The target is bacterial methylmalonyl-CoA epimerase.

Target sequence: MKTMLIDHLGVAVADIEKALETYADLFGYKLLRGPYDDPTQQARVAFIGSGQEGDVVLELIAPLGDDSHVARTLAKGVSAYHVCYEVEDIEKTLEEFRGKGSIIVSNPVPAVAYDGRRIAWVLTPTRQLTEFVERSAPMDR

Starting minibinder sequence: MKNLTKKERAVVEVFDRLAEFKKREPDQFEFHFSNPDNQAAVIEQVMKEKGVSLEEALEIMRKYGSKDEYEAFMYIAKRALQ

The predicted pose of the binder on its target:
């Protein structure tokens, strides 16, 4: 079994541009990728970090549209923090996680921020909402 | 519930976890489970992994589920039960 690598930690924010300024000022973080608008996820996202190899990447997640679940979550004072893991075979990973007691809450769908690489979501036995992103897009083979 | 079988406990546990997710993060729950494919995936998973029919799952949740657990079950299973 392969050890999974963390792709990012998700952090909900009200506004991407203001958050980019704040994280740069407070933590010295740089914009690594984005911003991206992903209507399927109802979110605008940007990836930030120190730029150091091997250091953690944060995914800033802001609402895209008034009906966004992110907007409603933020309005209630909740930050949606999640961990996303990069996986080689997302469908096999979901099958293995399901067999070990995780609940699949979203099947794989293409993500704009990953150039069509698919993401999926599970609810683990420890009650953590967890994201996977596949290493390569499914259509290139 | 006292005296639940292993199968009954396994079914209830799925919807206890989902009910807690719904309570803790209702907007994220709705985002994921407003999609009927995601609803069906949960139902298929319960039937396959816990060895129950949909009707057995309904009876288990009716008999032994808390109010919140039953409501989460019905939200996810409503289309399949029609």
């Amino acid at each position: 079994m392969k050890t999974m690598l963390i792709d990012h930690l998700g952090v909900a924010v009200a506004d991407i541009e203001k958050a980019l300024e704040t994280y740069a000022d407070l933590f010295g973080y740089k914009l690594l990728r984005g911003p991206y608008d992903d209507p399927t996820q109802q979110a605008r996202v940007a990836f930030i970090g120190s730029g150091q190899e091997g250091d953690v990447v944060l995914e800033l997640i802001a609402p895209l549209g008034d009906d966004s679940h992110v907007a409603r979550t933020l309005a209630k004072g909740v930050s949606a923090y999640h961990v996303c893991y990069e996986v080689e075979d997302i469908e096999k990973t979901l099958e293995e996680f399901r067999g070990k007691g995780s609940i699949i809450v979203s099947n794989p769908v293409p993500a704009v921020a990953y150039d069509g690489r698919r993401i999926a979501w599970v609810l683990t036995p420890t009650r953590q909402l967890t994201e996977f992103v596949e290493r390569s897009a499914p259509m290139d083979r | 519930m006292k005296n639940l079988t292993k199968k009954e406990r396994a079914v209830v546990e799925v919807f206890d976890r989902l009910a807690e997710f719904k309570k803790r993060e209702p907007d994220q729950f709705e985002f994921h489970f407003s999609n009927p494919d995601n609803q069906a995936a949960v139902i298929e998973q319960v039937m396959k992994e816990k060895g129950v029919s949909l009707e057995e799952a309904l009876e288990i949740m009716r008999k032994y589920g808390s109010k919140d657990e039953y409501e989460a079950f019905m939200y996810i299973a409503k289309r399949a039960l029609q």

Every structure and outcome here comes from computational prediction, not from an assay.

## Mutant 1: F31H

We begin with F31H, in helix 2 of the binder, where Phe31 rests against the target's Gln41, Gln42 and His69. The modelled interface holds steady, so the starting design remains our template, the best design so far. Histidine keeps the Gln41 and His69 contacts, which suggests that a smaller, more polar ring also suits this polar patch.

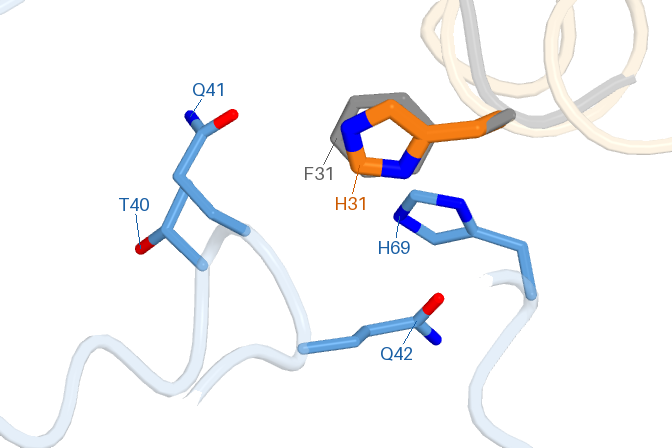
F31H beside target Gln41, Gln42 and His69, with the old side chain gray, the new one orange and target residues blue. Only one of the repeated predictions is pictured each time, with dashes for its possible hydrogen bonds; only those that persist from model to model count as bonds in the text.

## Mutant 2: R24P

At the end of helix 1, R24P replaces an arginine that hydrogen-bonds to the backbone of target Arg127. The modelled interface deteriorates sharply. The binder can no longer be placed reliably, perhaps because proline, rigid and lacking an amide hydrogen, distorts the end of the helix.

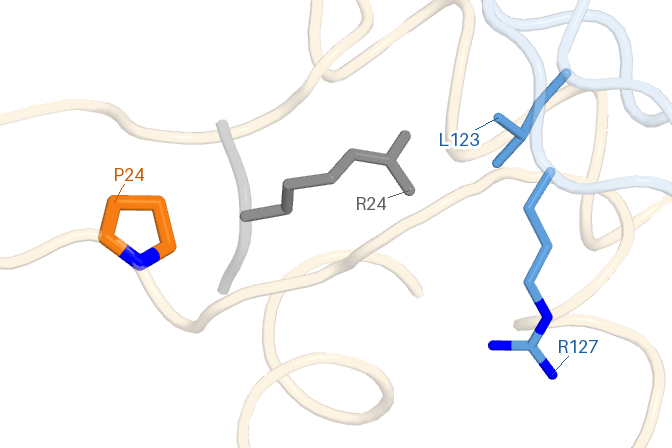
R24P laid onto the template's pose, near target Leu123 and Arg127.

## Mutant 3: R17G/F21V/N38F

Binder Arg17 hydrogen-bonds to the target backbone at Gly101, Leu123 and Thr124, while Phe21 touches target Leu123 and Leu129. In helix 3, Asn38 hydrogen-bonds along target Val105, Ser106 and Asn107. With R17G/F21V/N38F, the modelled interface deteriorates greatly and no dependable arrangement emerges. Lost packing or crowding by the new phenylalanine could each be responsible.

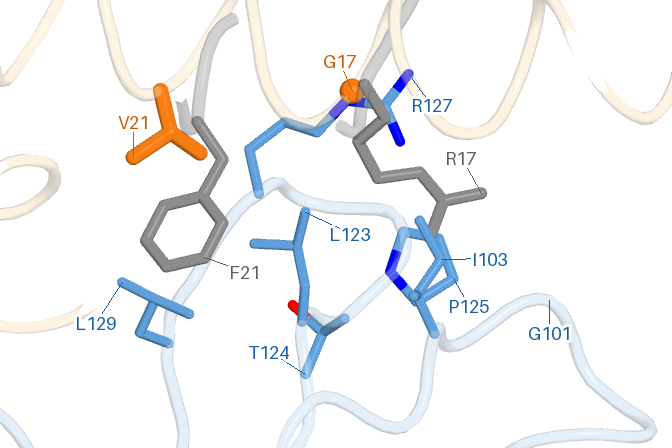
R17G/F21V with target Gly101, Ile103, Leu123, Thr124 and Leu129.

## Mutant 4: R24D

R24D reverses the charge of the binder arginine that reaches the backbone of target Arg127. The modelled interface comes out about even, and we keep the template. Aspartate forms a salt bridge with Arg127, but binder Asp16 loses its own and binder Arg17 sheds some packing. So position 24 can do without arginine, which points to proline itself as the earlier problem.

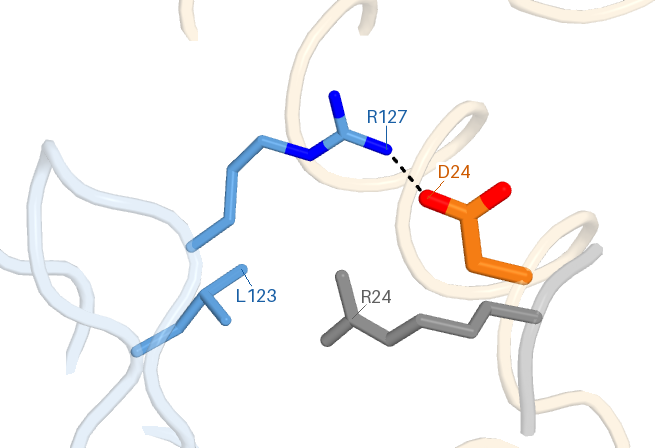
R24D beside target Leu123 and Arg127.

## Mutant 5: D16H/R17W/F31L

These changes involve the binder's Asp16, which pairs with target Arg127, its backbone-gripping Arg17, and its Phe31, which leans on target His69. The deterioration is large, leaving the modelled interface undefined. Tryptophan may be too bulky for the arginine's place, though we cannot separate its effect from the others.

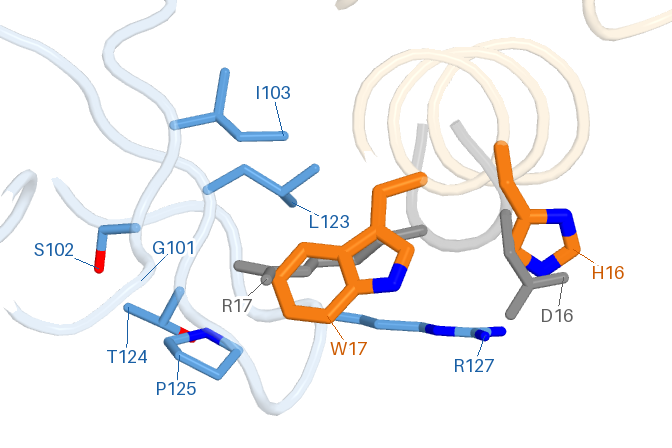
D16H/R17W with target Ile103, Leu123 and Arg127.

## Mutant 6: E25L

Binder Glu25, in the loop between helices 1 and 2, has no lasting contact with the target. With E25L the modelled interface improves, and this mutant becomes the template. Leucine settles against target Val78. The likely gain is a new hydrophobic contact, which a charged glutamate is poorly suited to make.

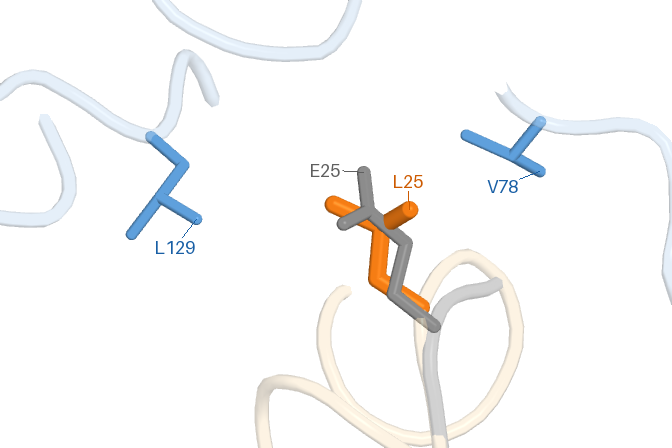
E25L near target Val78 and Leu129.

## Mutant 7: F21L/P26R/N38S

In the template, Phe21 meets target Leu123 and Leu129, Pro26 touches target Lys76, and Asn38 hydrogen-bonds to target Ser106. Under F21L/P26R/N38S the modelled interface deteriorates severely, with no trustworthy placement. The new arginine might repel Lys76, and the two smaller side chains might fall short of their partners.

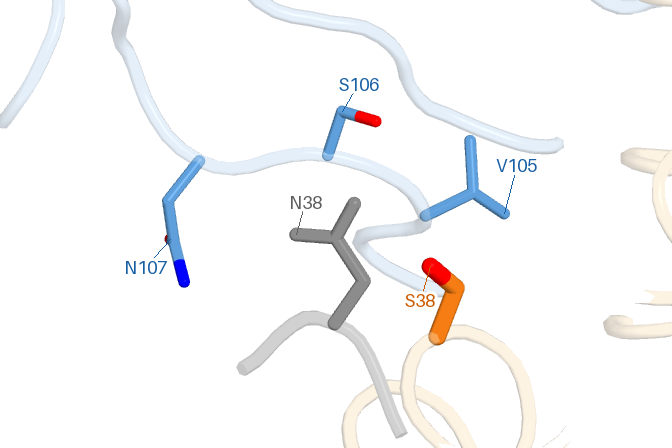
N38S overlaid on the template's pose, beside target Val105, Ser106 and Asn107.

## Mutant 8: R17M/L18D/Q28F

The binder's Arg17 and Leu18 both lie against target Ile103, and its Gln28 hydrogen-bonds to target His69 and Thr73. Changing all three makes the modelled interface deteriorate drastically, and the binder's position becomes uncertain. A carboxylate against hydrophobic Ile103 is one plausible cause and the loss of glutamine's hydrogen bonds another, but neither is tested alone.

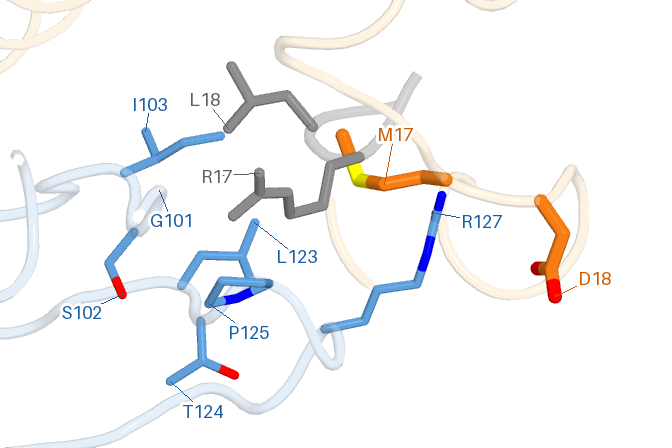
R17M/L18D laid onto the template's pose, near target Ile103, Leu123 and Arg127.

## Mutant 9: N38E

Now N38E alone replaces the binder asparagine that sits on target Val105 and hydrogen-bonds to Ser106. The modelled interface deteriorates steeply, and no convincing complex is predicted. Glutamate is longer and charged, and its side chain cannot donate a hydrogen bond, so it probably fits this target strand poorly.

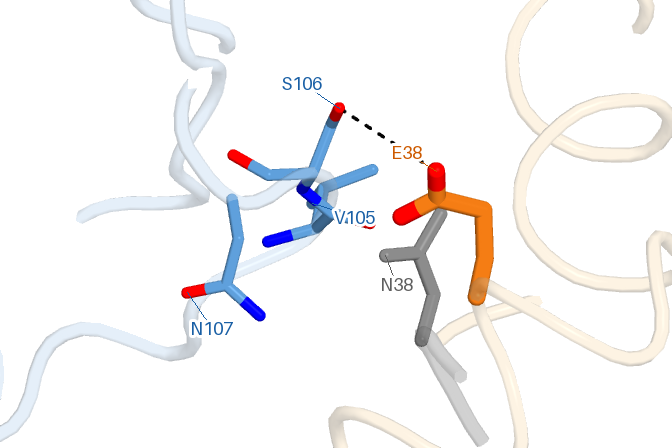
N38E with target Val105, Ser106 and Asn107.

## Mutant 10: R17H

R17H changes only the binder arginine that bonds to the backbone of target Gly101, Leu123 and Thr124. The modelled interface deteriorates. Histidine touches and hydrogen-bonds to target Arg127 alone, although binder Leu25 picks up target Leu129. The short ring apparently cannot span the surface around target Ile103 and Leu123.

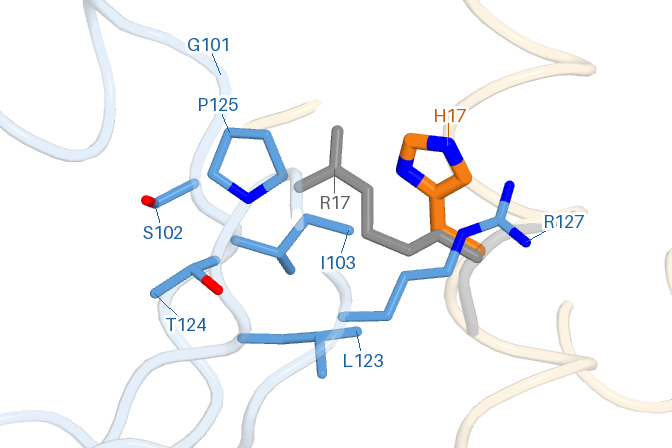
R17H among target Gly101, Ile103, Leu123, Thr124 and Arg127.

## Mutant 11: A41S/E49R/A57I

In binder helix 3, Ala41 grazes target Asn107 and Glu49 forms a salt bridge with target Arg98. Ala57, in helix 4, has no regular target partner. With A41S/E49R/A57I the modelled interface improves, and all three changes enter the template.

Ser41 hydrogen-bonds to Asn107, Ile57 still makes no steady contact, and Arg49 puts a positive charge beside Arg98. Among other shifts, binder Glu30 gains a salt bridge to target Arg72. The new polar contacts may outweigh the repulsion, but no single change can take the credit.

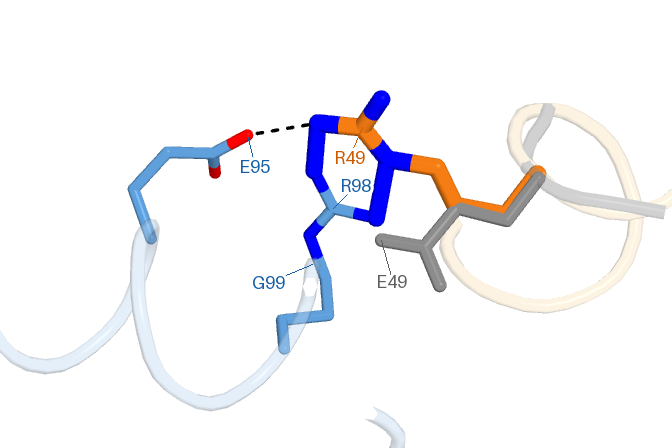
E49R near target Glu95, Arg98 and Gly99.

## Mutant 12: R17K/E20K/F31N

Here we change the binder's Arg17, with its backbone bonds, its Glu20, which pairs with target Arg127, and its Phe31, which covers target Gln41, Gln42 and His69. A major deterioration follows, and the modelled interface has no reliable geometry. Lysine at position 20 would turn attraction to Arg127 into repulsion, possibly compounding losses at the other sites.

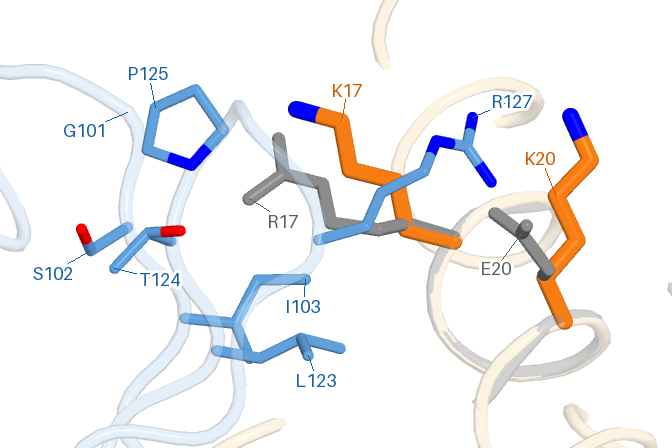
R17K/E20K superimposed on the template's pose, with target Ile103, Leu123 and Arg127.

## Mutant 13: L25I/D27P/V42Q

Binder Leu25 touches target Val78, Asp27 forms salt bridges with target Arg72 and Lys76, and Val42 brushes target Ile103 and Ile104. After L25I/D27P/V42Q, the modelled interface deteriorates so heavily that its contacts cannot be read. Proline is a reasonable suspect, since it removes the negative charge and constrains helix 2.

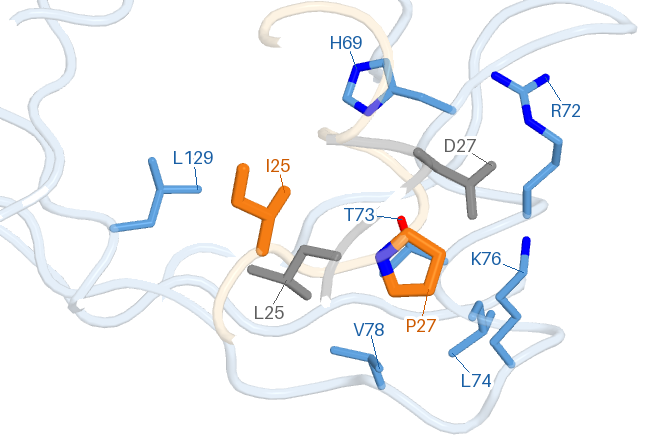
L25I/D27P laid onto the template's pose, near target Arg72, Lys76 and Val78.

## Mutant 14: R17L/D27Q/Q28V

This mutant alters the binder's Arg17 along with its Asp27 and Gln28, which make polar contacts along the target helix from His69 to Lys76. The modelled interface deteriorates. Leu17 lies against target Ile103, Pro125 and Arg127 without backbone bonds, Gln27 stays in contact without salt bridges, and Val28 only skims the surface. Together, the lost polar interactions probably explain the decline.

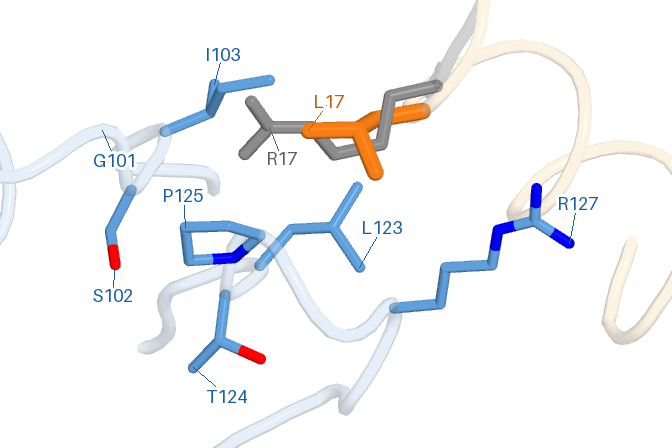
R17L with target Ile103, Pro125 and Arg127.

## Mutant 15: E20N

E20N neutralizes a helix 1 glutamate that pairs with target Arg127. The modelled interface neither improves nor deteriorates appreciably, so the template stands. Asparagine still touches Arg127, while nearby packing shifts. This salt bridge seems dispensable, perhaps because binder Asp16 supplies another.

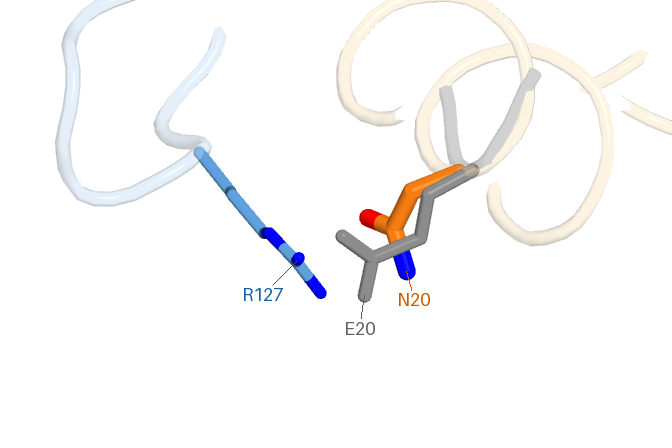
E20N beside target Arg127.

## Mutant 16: E13K/R17M/R49E

The template's Glu13 has no persistent target contact, its Arg17 still bonds to the target backbone, and its Arg49 faces target Arg98. With E13K/R17M/R49E, the modelled interface improves, giving us a new template.

Glu49 restores the salt bridge to Arg98, Met17 lies across target Ile103, Leu123, Pro125 and Arg127, and Lys13 finds no steady partner. The restored charge pair plausibly helps, and long, flexible methionine seems to preserve packing that histidine loses. We cannot apportion the gain, but arginine's backbone bonds are not essential here, and R17M alone is unlikely to explain mutant 8.

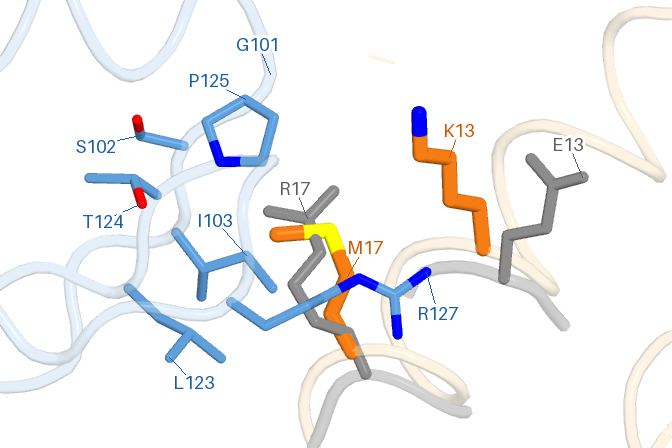
E13K/R17M with target Ile103, Leu123, Pro125 and Arg127.

## Mutant 17: D16M/H32V/Q45L

Binder Asp16 pairs with target Arg127, His32 touches target Val105 and Trp121 and hydrogen-bonds to Ser106, and binder Gln45 bonds to the backbone of target Ile104. When all three turn hydrophobic, the modelled interface deteriorates sharply. Met16 hardly reaches Arg127, Val32 gives up Trp121 and Ser106 while touching target Leu129, and Leu45 keeps its packing without the hydrogen bond. New contacts elsewhere apparently cannot repay these losses.

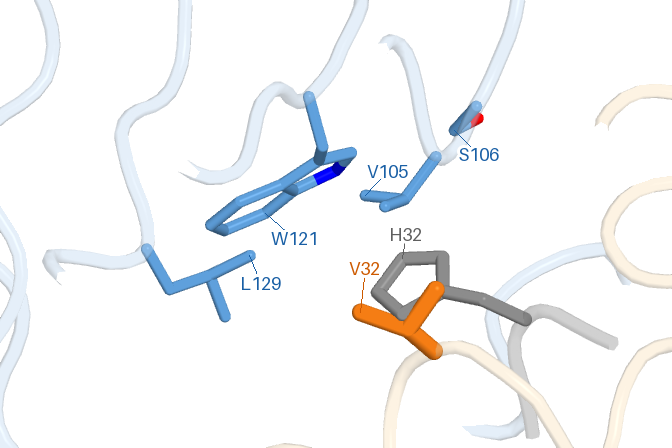
H32V among target Val105, Ser106, Trp121 and Leu129.

## Mutant 18: K13E/Q28E/F31H

The binder's Lys13 lacks a steady partner, its Gln28 hydrogen-bonds to target His69 and Thr73, and its Phe31 occupies the patch around target Gln41. K13E/Q28E/F31H leaves the modelled interface about level, and is not carried forward. Glu13 gains a salt bridge to target Arg127, Glu28 keeps glutamine's hydrogen-bond partners, and His31 bonds to His69. The contacts do not explain why these additions bring no gain.

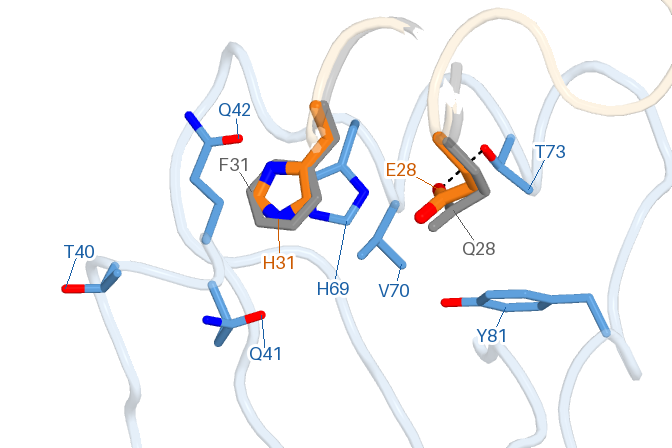
Q28E/F31H near target Gln41, His69, Thr73 and Tyr81.

## Mutant 19: L25Y/P26V/F31L

In the template, Leu25 nestles against target Val78 and Leu129, Pro26 against target Lys76, and Phe31 against target Gln41, Gln42 and His69. With L25Y/P26V/F31L, the modelled interface deteriorates. Tyr25 makes no stable contact, Val26 only grazes Lys76, and Leu31 loses Gln41. Looser packing around the loop and helix 2 is the likely cause.

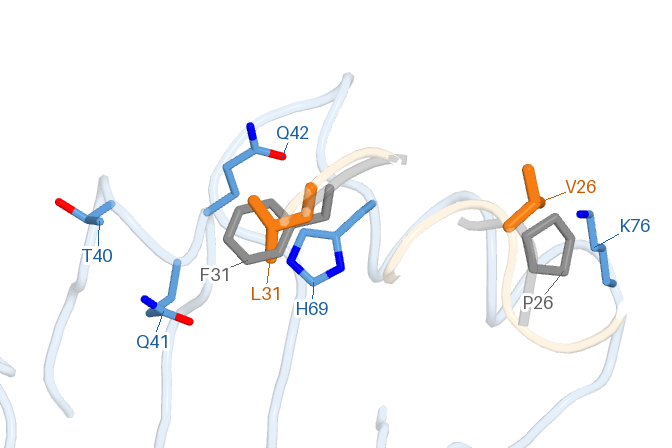
P26V/F31L with target Gln41, Gln42, His69 and Lys76.

## What the predictions favor

The best design is mutant 16, whose modelled interface is greatly improved over the start. Its net changes are E13K/R17M/E25L/A41S/A57I.

Final sequence: MKNLTKKERAVVKVFDMLAEFKKRLPDQFEFHFSNPDNQASVIEQVMKEKGVSLEEILEIMRKYGSKDEYEAFMYIAKRALQ

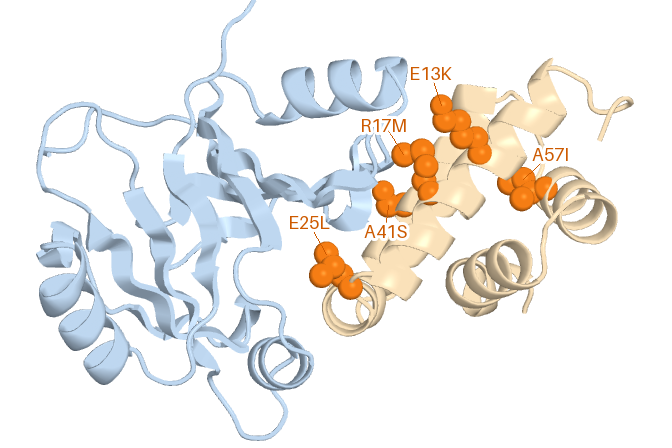
The final complex, with the target pale blue, the binder pale orange and side chains that differ from the start as orange spheres.

The predictions favor hydrophobic cover over the target's Ile103, Leu123, Leu129 and Val78, supplied by the binder's Val14, Met17, Leu18, Phe21, Leu25 and Val42. Leucine at 25 is the only gain traced to a single change. Position 17 appears to suit a long, flexible side chain, either methionine or arginine.

Around that patch, they favor matched polar partners. The binder's Asp16, Asp27 and Glu49 face the target's Arg127, Arg72 with Lys76, and Arg98, respectively. Binder Gln28 hydrogen-bonds to target His69 and Thr73, while binder His32, Asn38, Ser41 and Gln45 do so along the target from Ile104 to Asn107. Among these, Asn38 has the most direct support, since the others change only in combination.

The predictions tolerate asparagine at binder position 20, aspartate at 24 and histidine at 31. They disfavor proline at 24, histidine at 17 and glutamate at 38, as well as combinations that strip several polar contacts from the rim of the hydrophobic patch.